Designing a minibinder for a Pseudomonas CopG domain protein

The target is a ribbon-helix-helix CopG domain-containing protein from Pseudomonas.

Target sequence: MTSEKICVVSFKLDEKNKRRFDAAMRANGTTVSKQLRDAVHAYLKEVDEGVEHPQFRLGLDDGSVGE

Starting binder: SNRVTVEIDEEDGKEYVYITFESKDGGFHVVSMEKDYLLRLVREYPSERALRRVLRRLLREEMPYQDDEEEFEAFVDAVTKAVLAVYEAEKAAQ

Co-folded model of the target and the binder:
């Protein structure tokens, strides 16, 4: 019964970088929304674990760099 | 003209709908809501016109700083259509 709420997260990029970002996400078979959610979850996990400098980063399919 | 993507994903035992709108001014707007909430909105406002009006109000409350009215209306229209598309997909799955 708790009233749910629409949430909006927004950011802007210059046109050139917006096009490059969109293309990169499509090439990796992912979306802006998915990458934002994954980055937030990973960041919050580091916060919960007490990591001194939690990182906000995209975790694309090349996990060998980030691990 | 603007690109819209829709995703549904489960978090903490609830399904959420994520609608990403790419505006012409270089913006990315990611709209999220519980799927059950989305379905209730469509049931309570079953005409596209009524649904658009309520979504415009709700989205304005979330984006009070947006002052490009043409882009805001394009955003509202895109979200409205995405919400209806999710509703129709859910209805067809039943």
């Amino acid at each position: 019964m708790t009233s749910e709420k629409i949430c909006v997260v927004s950011f802007k990029l210059d046109e050139k970088n917006k096009r490059r970002f969109d293309a990169a996400m499509r090439a990796n078979g992912t979306t802006v929304s998915k990458q934002l959610r994954d980055a937030v979850h990973a960041y919050l996990k580091e916060v919960d674990e007490g990591v001194e400098h939690p990182q906000f980063r995209l975790g694309l399919d090349d996990g060998s760099v980030g691990e | 003209s603007n690109r819209v993507t829709v995703e549904i994903d489960e978090e903490d035992g609830k399904e959420y709908v994520y609608i990403t709108f790419e505006s012409k001014d270089g913006g990315f707007h990611v709209v999220s809501m519980e799927k059950d909430y989305l379905l209730r909105l469509v049931r309570e406002y079953p005409s596209e016109r009524a649904l658009r009006r309520v979504l415009r109000r709700l989205l304005r409350e979330e984006m009070p700083y947006q002052d490009d009215e043409e882009e805001f209306e394009a955003f509202v229209d895109a979200v409205t259509k995405a919400v209806l598309a999710v509703y129709e997909a859910e209805k067809a799955a039943q």

All structures and binding effects here are computed, and none has been tested by experiment.

Q: What's the verdict on mutating the binder's aspartate 25 to histidine, phenylalanine 28 to isoleucine and serine 47 to threonine?

A: Neutral, with predicted binding about unchanged. His25 gives up a salt bridge to target Lys12. Ile28 reaches fewer target side chains than the ring did, but keeps the backbone hydrogen bond to Phe11, which may matter more. Position 47 lies outside the interface. The starting design remains the parent, the best so far.

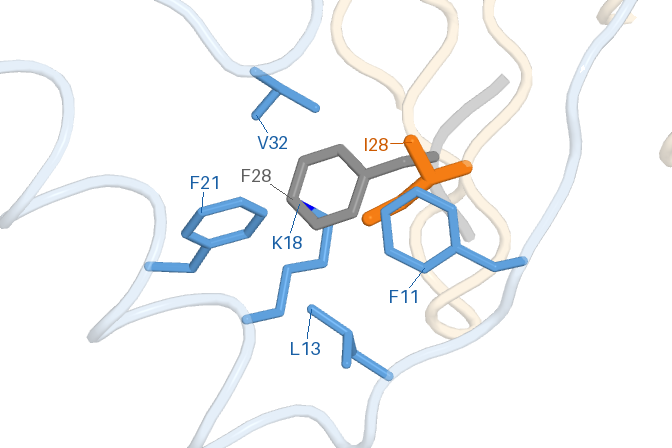
Phenylalanine 28 to isoleucine near target Phe11 and Leu13, with old side chains gray, new ones orange and target residues blue. Here and below, any dashes link polar atoms that lie close in one sampled model; the description keeps to bonds found in a majority of the models.

Q: Can a candidate with aspartate 9 to tryptophan, tyrosine 18 to glutamate, glycine 27 to lysine and tyrosine 65 to histidine out-bind the parent?

A: No, the prediction is a tie. The salt bridge to target Arg37 moves from position 9 to Glu18, while Trp9 rests against that arginine, so the changes may offset each other. Lys27 meets target Lys12, and His65 makes no lasting contact.

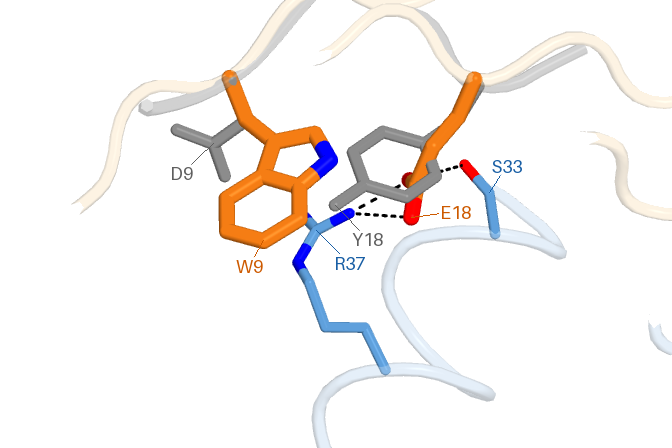
Tyrosine 18 to glutamate and aspartate 9 to tryptophan, with target Ser33 and Arg37.

Q: Suppose we introduce phenylalanine 28 to isoleucine, glutamate 34 to arginine, tyrosine 37 to aspartate and leucine 38 to alanine. What happens?

A: Predicted binding stays put. Ile28 again preserves the backbone pairing, and position 38 is off the interface. Losing Glu34 removes a like charge near target Glu4, perhaps compensating for the loss of Tyr37's packing against target Glu4 and Ile6.

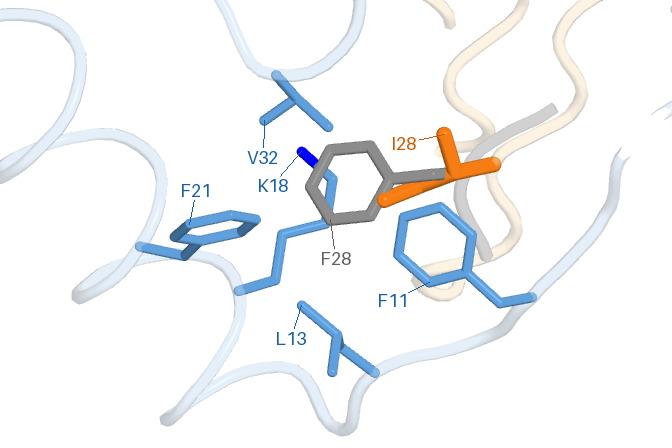
Phenylalanine 28 to isoleucine, with target Phe11, Leu13, Lys18, Phe21 and Val32.

Q: Do arginine 3 to tyrosine, glutamate 22 to arginine and valine 30 to methionine help or hurt?

A: Neither, in the model. Tyr3 removes a like charge near target Arg26, Arg22 turns repulsion from target Asp22 into a salt bridge, and Met30 adds packing against target Val9. These contacts look attractive and leave the tie unexplained.

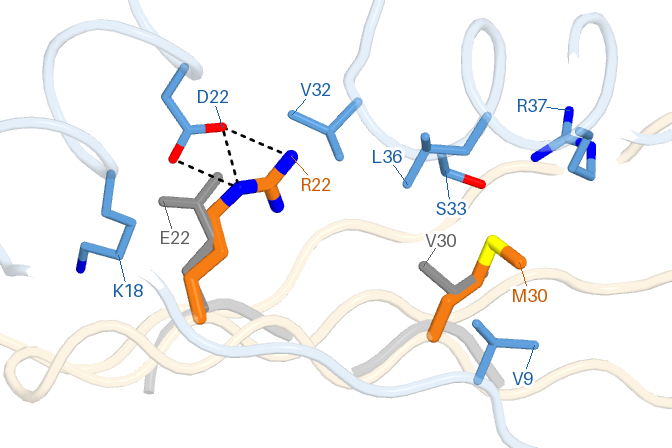
Valine 30 to methionine and glutamate 22 to arginine, with target Val9, Asp22 and Ser33.

Q: What's the verdict on glutamate 7 to histidine, glutamate 11 to leucine, serine 32 to lysine and arginine 40 to serine?

A: Unfavourable, with weaker predicted binding and no reliable pose. In the parent, both glutamates pair with target Arg37, Glu7 hydrogen-bonds to target Thr31, and Ser32's backbone pairs with target Cys7. Removing both acids may contribute, though the new contacts are unknown.

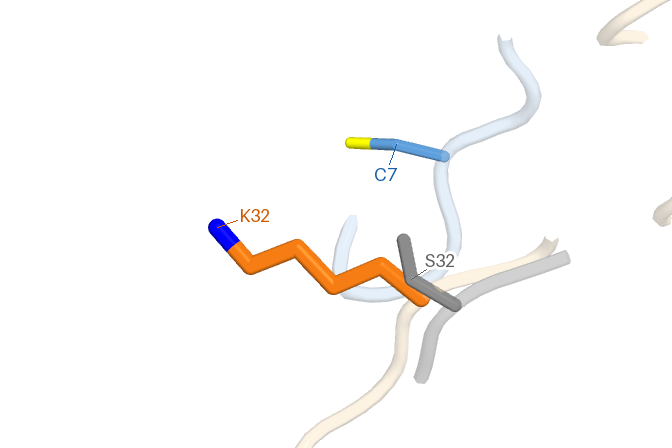
Serine 32 to lysine, with target Cys7.

Q: Can arginine 3 to tyrosine, histidine 29 to leucine, valine 30 to threonine and leucine 55 to tryptophan beat the parent?

A: No, this candidate is predicted to fall short, and its placement is uncertain. Leucine cannot reproduce His29's hydrogen bond to target Ser10, and threonine adds polarity where Val30 pairs with target Val9. Either could matter, as could a bulky Trp55 near target Ile6.

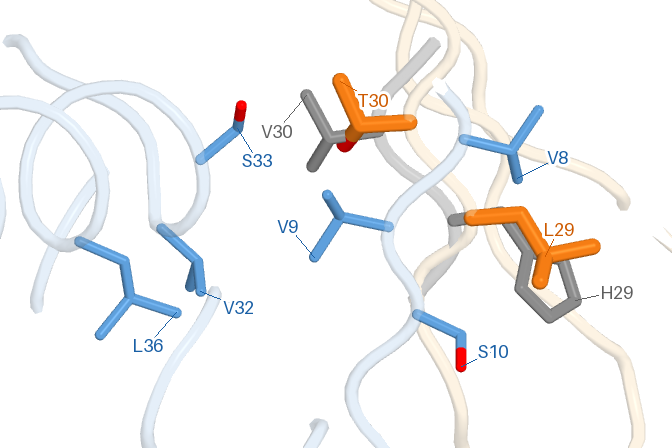
Valine 30 to threonine and histidine 29 to leucine, with target Val8, Val9 and Ser10.

Q: What happens if we introduce tyrosine 18 to serine, valine 30 to tyrosine and valine 31 to tyrosine?

A: Predicted binding decreases sharply, and the model cannot settle on a complex. Serine removes the ring that lay against target Arg37. Both valines sit in the binder's third strand, alongside the target's strand, where large rings may crowd the pairing.

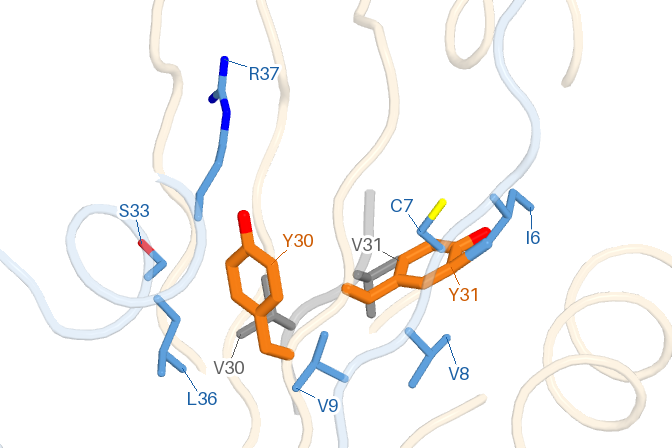
Valines 30 and 31 to tyrosine, with target Ile6 through Val9, Ser33, Leu36 and Arg37.

Q: Do arginine 3 to lysine, tyrosine 18 to tryptophan, glycine 26 to leucine and glycine 27 to asparagine help or hurt?

A: They help predicted binding, and this candidate becomes the parent. Leu26 keeps the backbone bond to target Leu13 and adds packing against Leu13, Asp14, Glu15 and Lys18, which glycine had no side chain to offer. Asn27 meets target Lys12, Trp18 covers target Ser33 as well as Arg37, and position 3 no longer sits close to target Arg26. The broader packing plausibly outweighs Glu7's lost salt bridge.

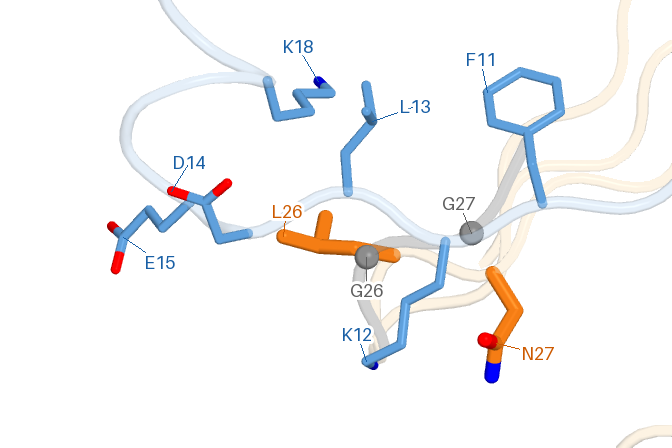
Glycine 26 to leucine and glycine 27 to asparagine, with target Phe11 through Glu15 and Lys18.

Q: What's the verdict on lysine 3 to tryptophan, asparagine 27 to proline, phenylalanine 28 to histidine and glutamate 62 to lysine?

A: Strongly unfavourable for predicted binding, with no trustworthy pose. Proline may distort the pairing strand, and histidine is more polar than the ring that lay against target Phe11 and Leu13. Lys62 also reverses a charge that was paired with target Lys5.

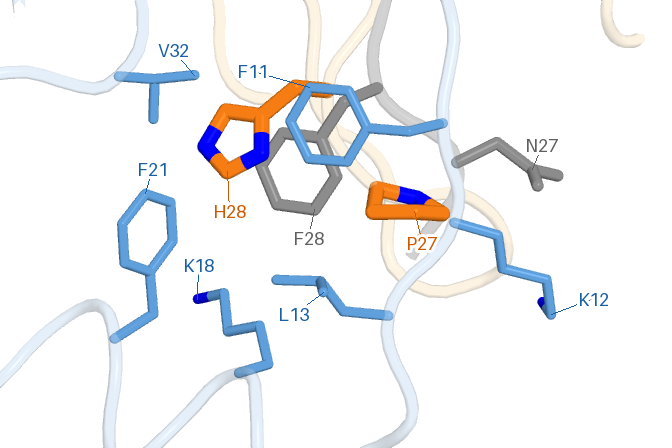
Phenylalanine 28 to histidine and asparagine 27 to proline, laid onto the parent's pose near target Phe11, Lys12 and Leu13.

Q: Can phenylalanine 28 to isoleucine, leucine 58 to tyrosine and aspartate 67 to threonine out-bind the parent?

A: Yes, by prediction they can, and all three carry forward. Ile28 still touches target Phe11, Leu13 and Lys18, Tyr58 still touches target Ile6, and Thr67 stays clear. These contacts do not explain the gain, and Ile28 has also appeared in ties, so it cannot take the credit alone.

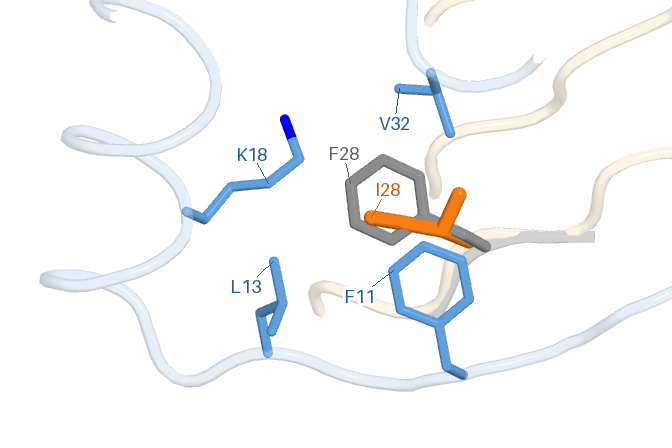
Phenylalanine 28 to isoleucine, with target Phe11, Leu13, Lys18 and Val32.

Q: Now we introduce serine 32 to asparagine, tyrosine 37 to histidine and arginine 40 to histidine. What happens?

A: Predicted binding decreases. Asn32 keeps the backbone bond to target Cys7, and His40 removes a like charge near target Lys5. But where Tyr37 covered target Met1, Lys5 and Ile6, histidine reaches only Lys5. That loss may contribute, although an earlier parent tolerated aspartate here among other mutations.

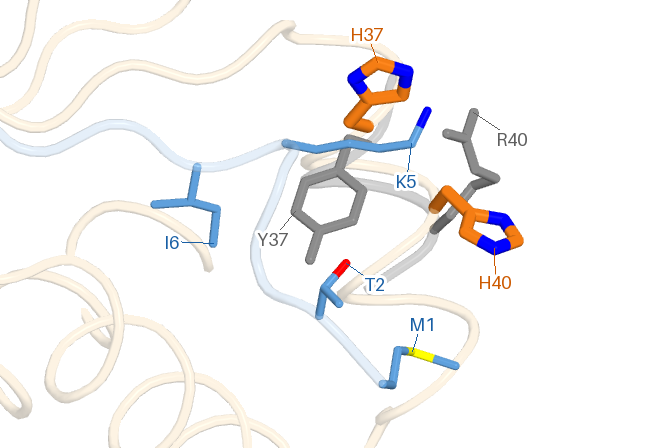
Tyrosine 37 and arginine 40 to histidine, with target Met1, Thr2, Lys5 and Ile6.

Q: Do valine 4 to threonine, glutamate 10 to valine, aspartate 25 to lysine and glutamate 62 to alanine help or hurt?

A: They help greatly in the prediction, making this the new parent. Positions 4 and 10 have no lasting target contact, and position 25 only grazes target Lys12 before and after. Ala62 touches target Val8 as glutamate did. A small nonpolar group may suit that neighbour better, but the contacts hardly account for so large a gain.

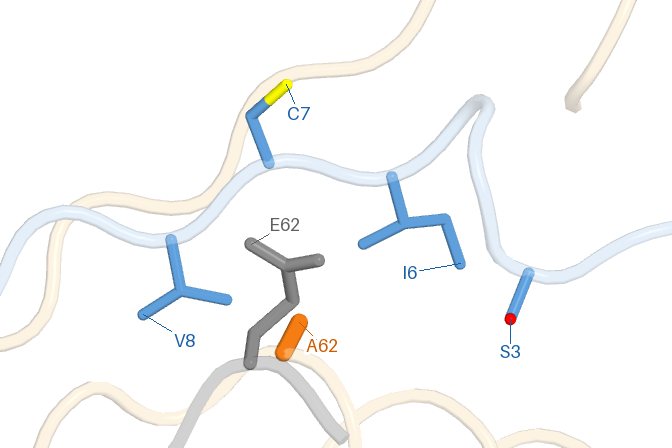
Glutamate 62 to alanine, with target Ser3, Ile6, Cys7 and Val8.

Q: What's the verdict on glutamate 7 to threonine, glutamate 11 to tryptophan, leucine 26 to alanine and proline 64 to tyrosine?

A: Unfavourable, with much weaker predicted binding. Thr7 loses the hydrogen bonds to target Thr31 and Ser33. Ala26 retains only target Lys18 from leucine's broad patch and loses the backbone bond to Leu13, while Tyr64 leaves target Ser10. Trp11's new packing against target Arg37 and His41 apparently cannot compensate.

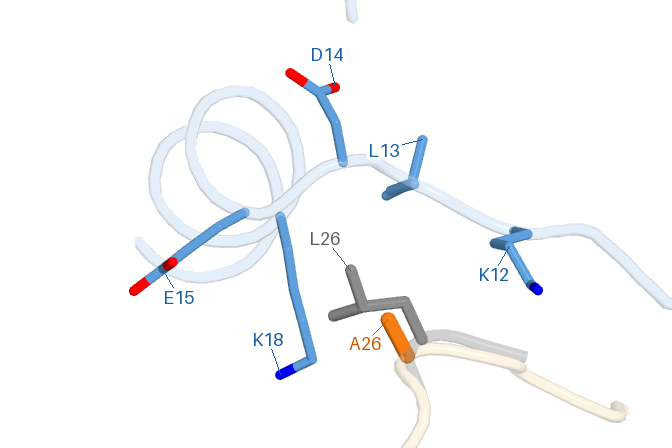
Leucine 26 to alanine, with target Lys12 through Glu15 and Lys18.

Q: Can glutamate 7 to lysine, glutamate 22 to tyrosine and tyrosine 37 to leucine outdo the parent?

A: No, predicted binding falls far short. Lys7 still touches target Thr31 but loses glutamate's hydrogen bonds. Tyr22 trades a salt bridge with target Lys18 for packing. Leu37 meets only target Glu4, giving up Met1, Lys5, Ile6 and a hydrogen bond to Thr2's backbone. Touching the target seems a poor substitute for these polar links.

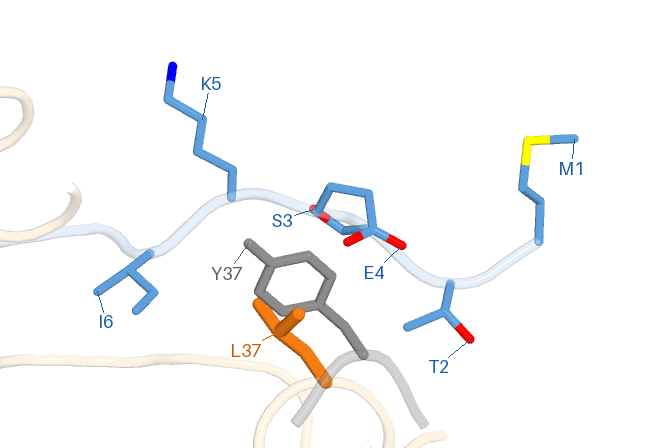
Tyrosine 37 to leucine, with target Met1 through Ile6.

Q: What happens if we introduce aspartate 9 to glutamate, glutamate 11 to aspartate and serine 32 to glutamate?

A: Predicted binding decreases. Glu9 keeps the salt bridge to target Arg37, Asp11 loses only glancing contacts, and Glu32 keeps the backbone bond to target Cys7. The contacts show no clear cause, though every candidate replacing Ser32 has done worse, hinting that a small residue suits it.

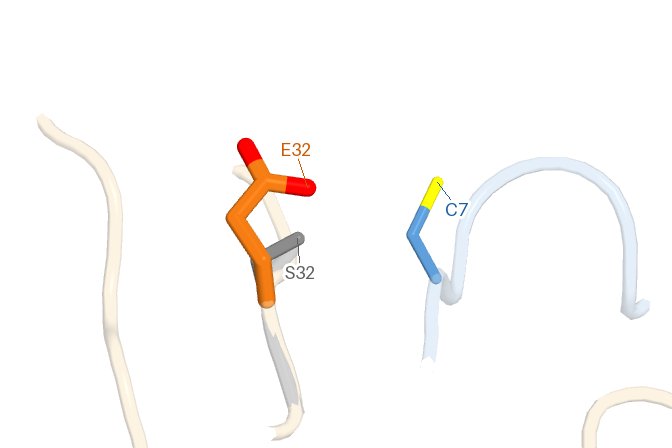
Serine 32 to glutamate, with target Cys7.

Q: Do valine 10 to glutamate, tryptophan 18 to tyrosine, alanine 62 to proline and tyrosine 65 to aspartate help or hurt?

A: They hurt predicted binding badly. Glu10 stays off the interface, while Tyr18 keeps target Arg37 but loses Ser33. Pro62 still touches target Val8, yet may strain its own helix. Asp65 abandons tyrosine's packing against target Ser10 and Phe11 and its hydrogen bond to Phe11's backbone, another plausible cost.

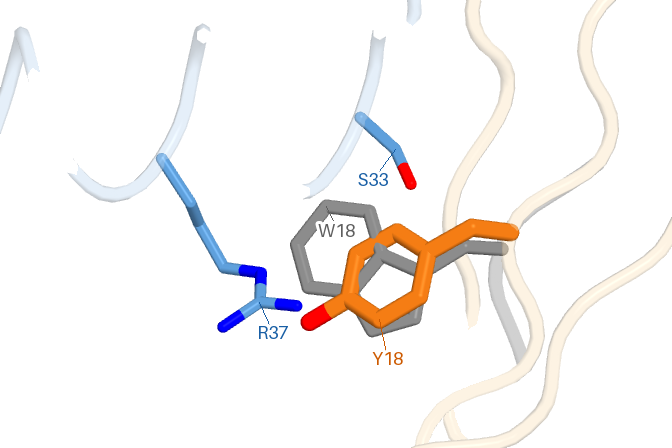
Tryptophan 18 to tyrosine, with target Ser33 and Arg37.

The best design overall is the candidate that introduced Thr4, Val10, Lys25 and Ala62. It inherits Lys3, Trp18, Leu26, Asn27, Ile28, Tyr58 and Thr67, and is predicted to bind far better than the start, with a confidently modelled interface.

Final binder: SNKTTVEIDVEDGKEYVWITFESKKLNIHVVSMEKDYLLRLVREYPSERALRRVLRRYLREAMPYQTDEEEFEAFVDAVTKAVLAVYEAEKAAQ

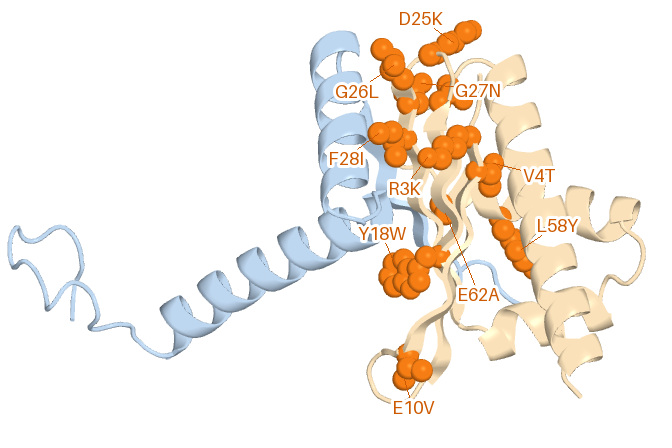
The final complex, with the target pale blue, the binder pale orange and side chains that differ from the start as orange spheres.

So what does this target want? Mutations always came in groups, so individual preferences are inferences. The predictions favor an unbroken strand in which binder positions 26, 28, 30 and 32 pair with the backbones of target Leu13, Phe11, Val9 and Cys7. Along it, they favor leucine at 26, a hydrophobe at 28, histidine at 29 for target Ser10, valines at 30 and 31, and serine at 32.

Against the target's helical face, they favor Glu7 for Thr31 and Ser33, an acid such as Asp9 for Arg37, and a broad ring at 18. Binder Tyr37 and Tyr58 hold the target's N-terminal stretch, Ala62 sits against target Val8, and Pro64 and Tyr65 cover target Ser10. The predictions disfavor proline at 27 or 62, large rings at 30 and 31, shrinking Leu26, and surrendering the hydrogen bonds of Glu7, Tyr37 or Tyr65.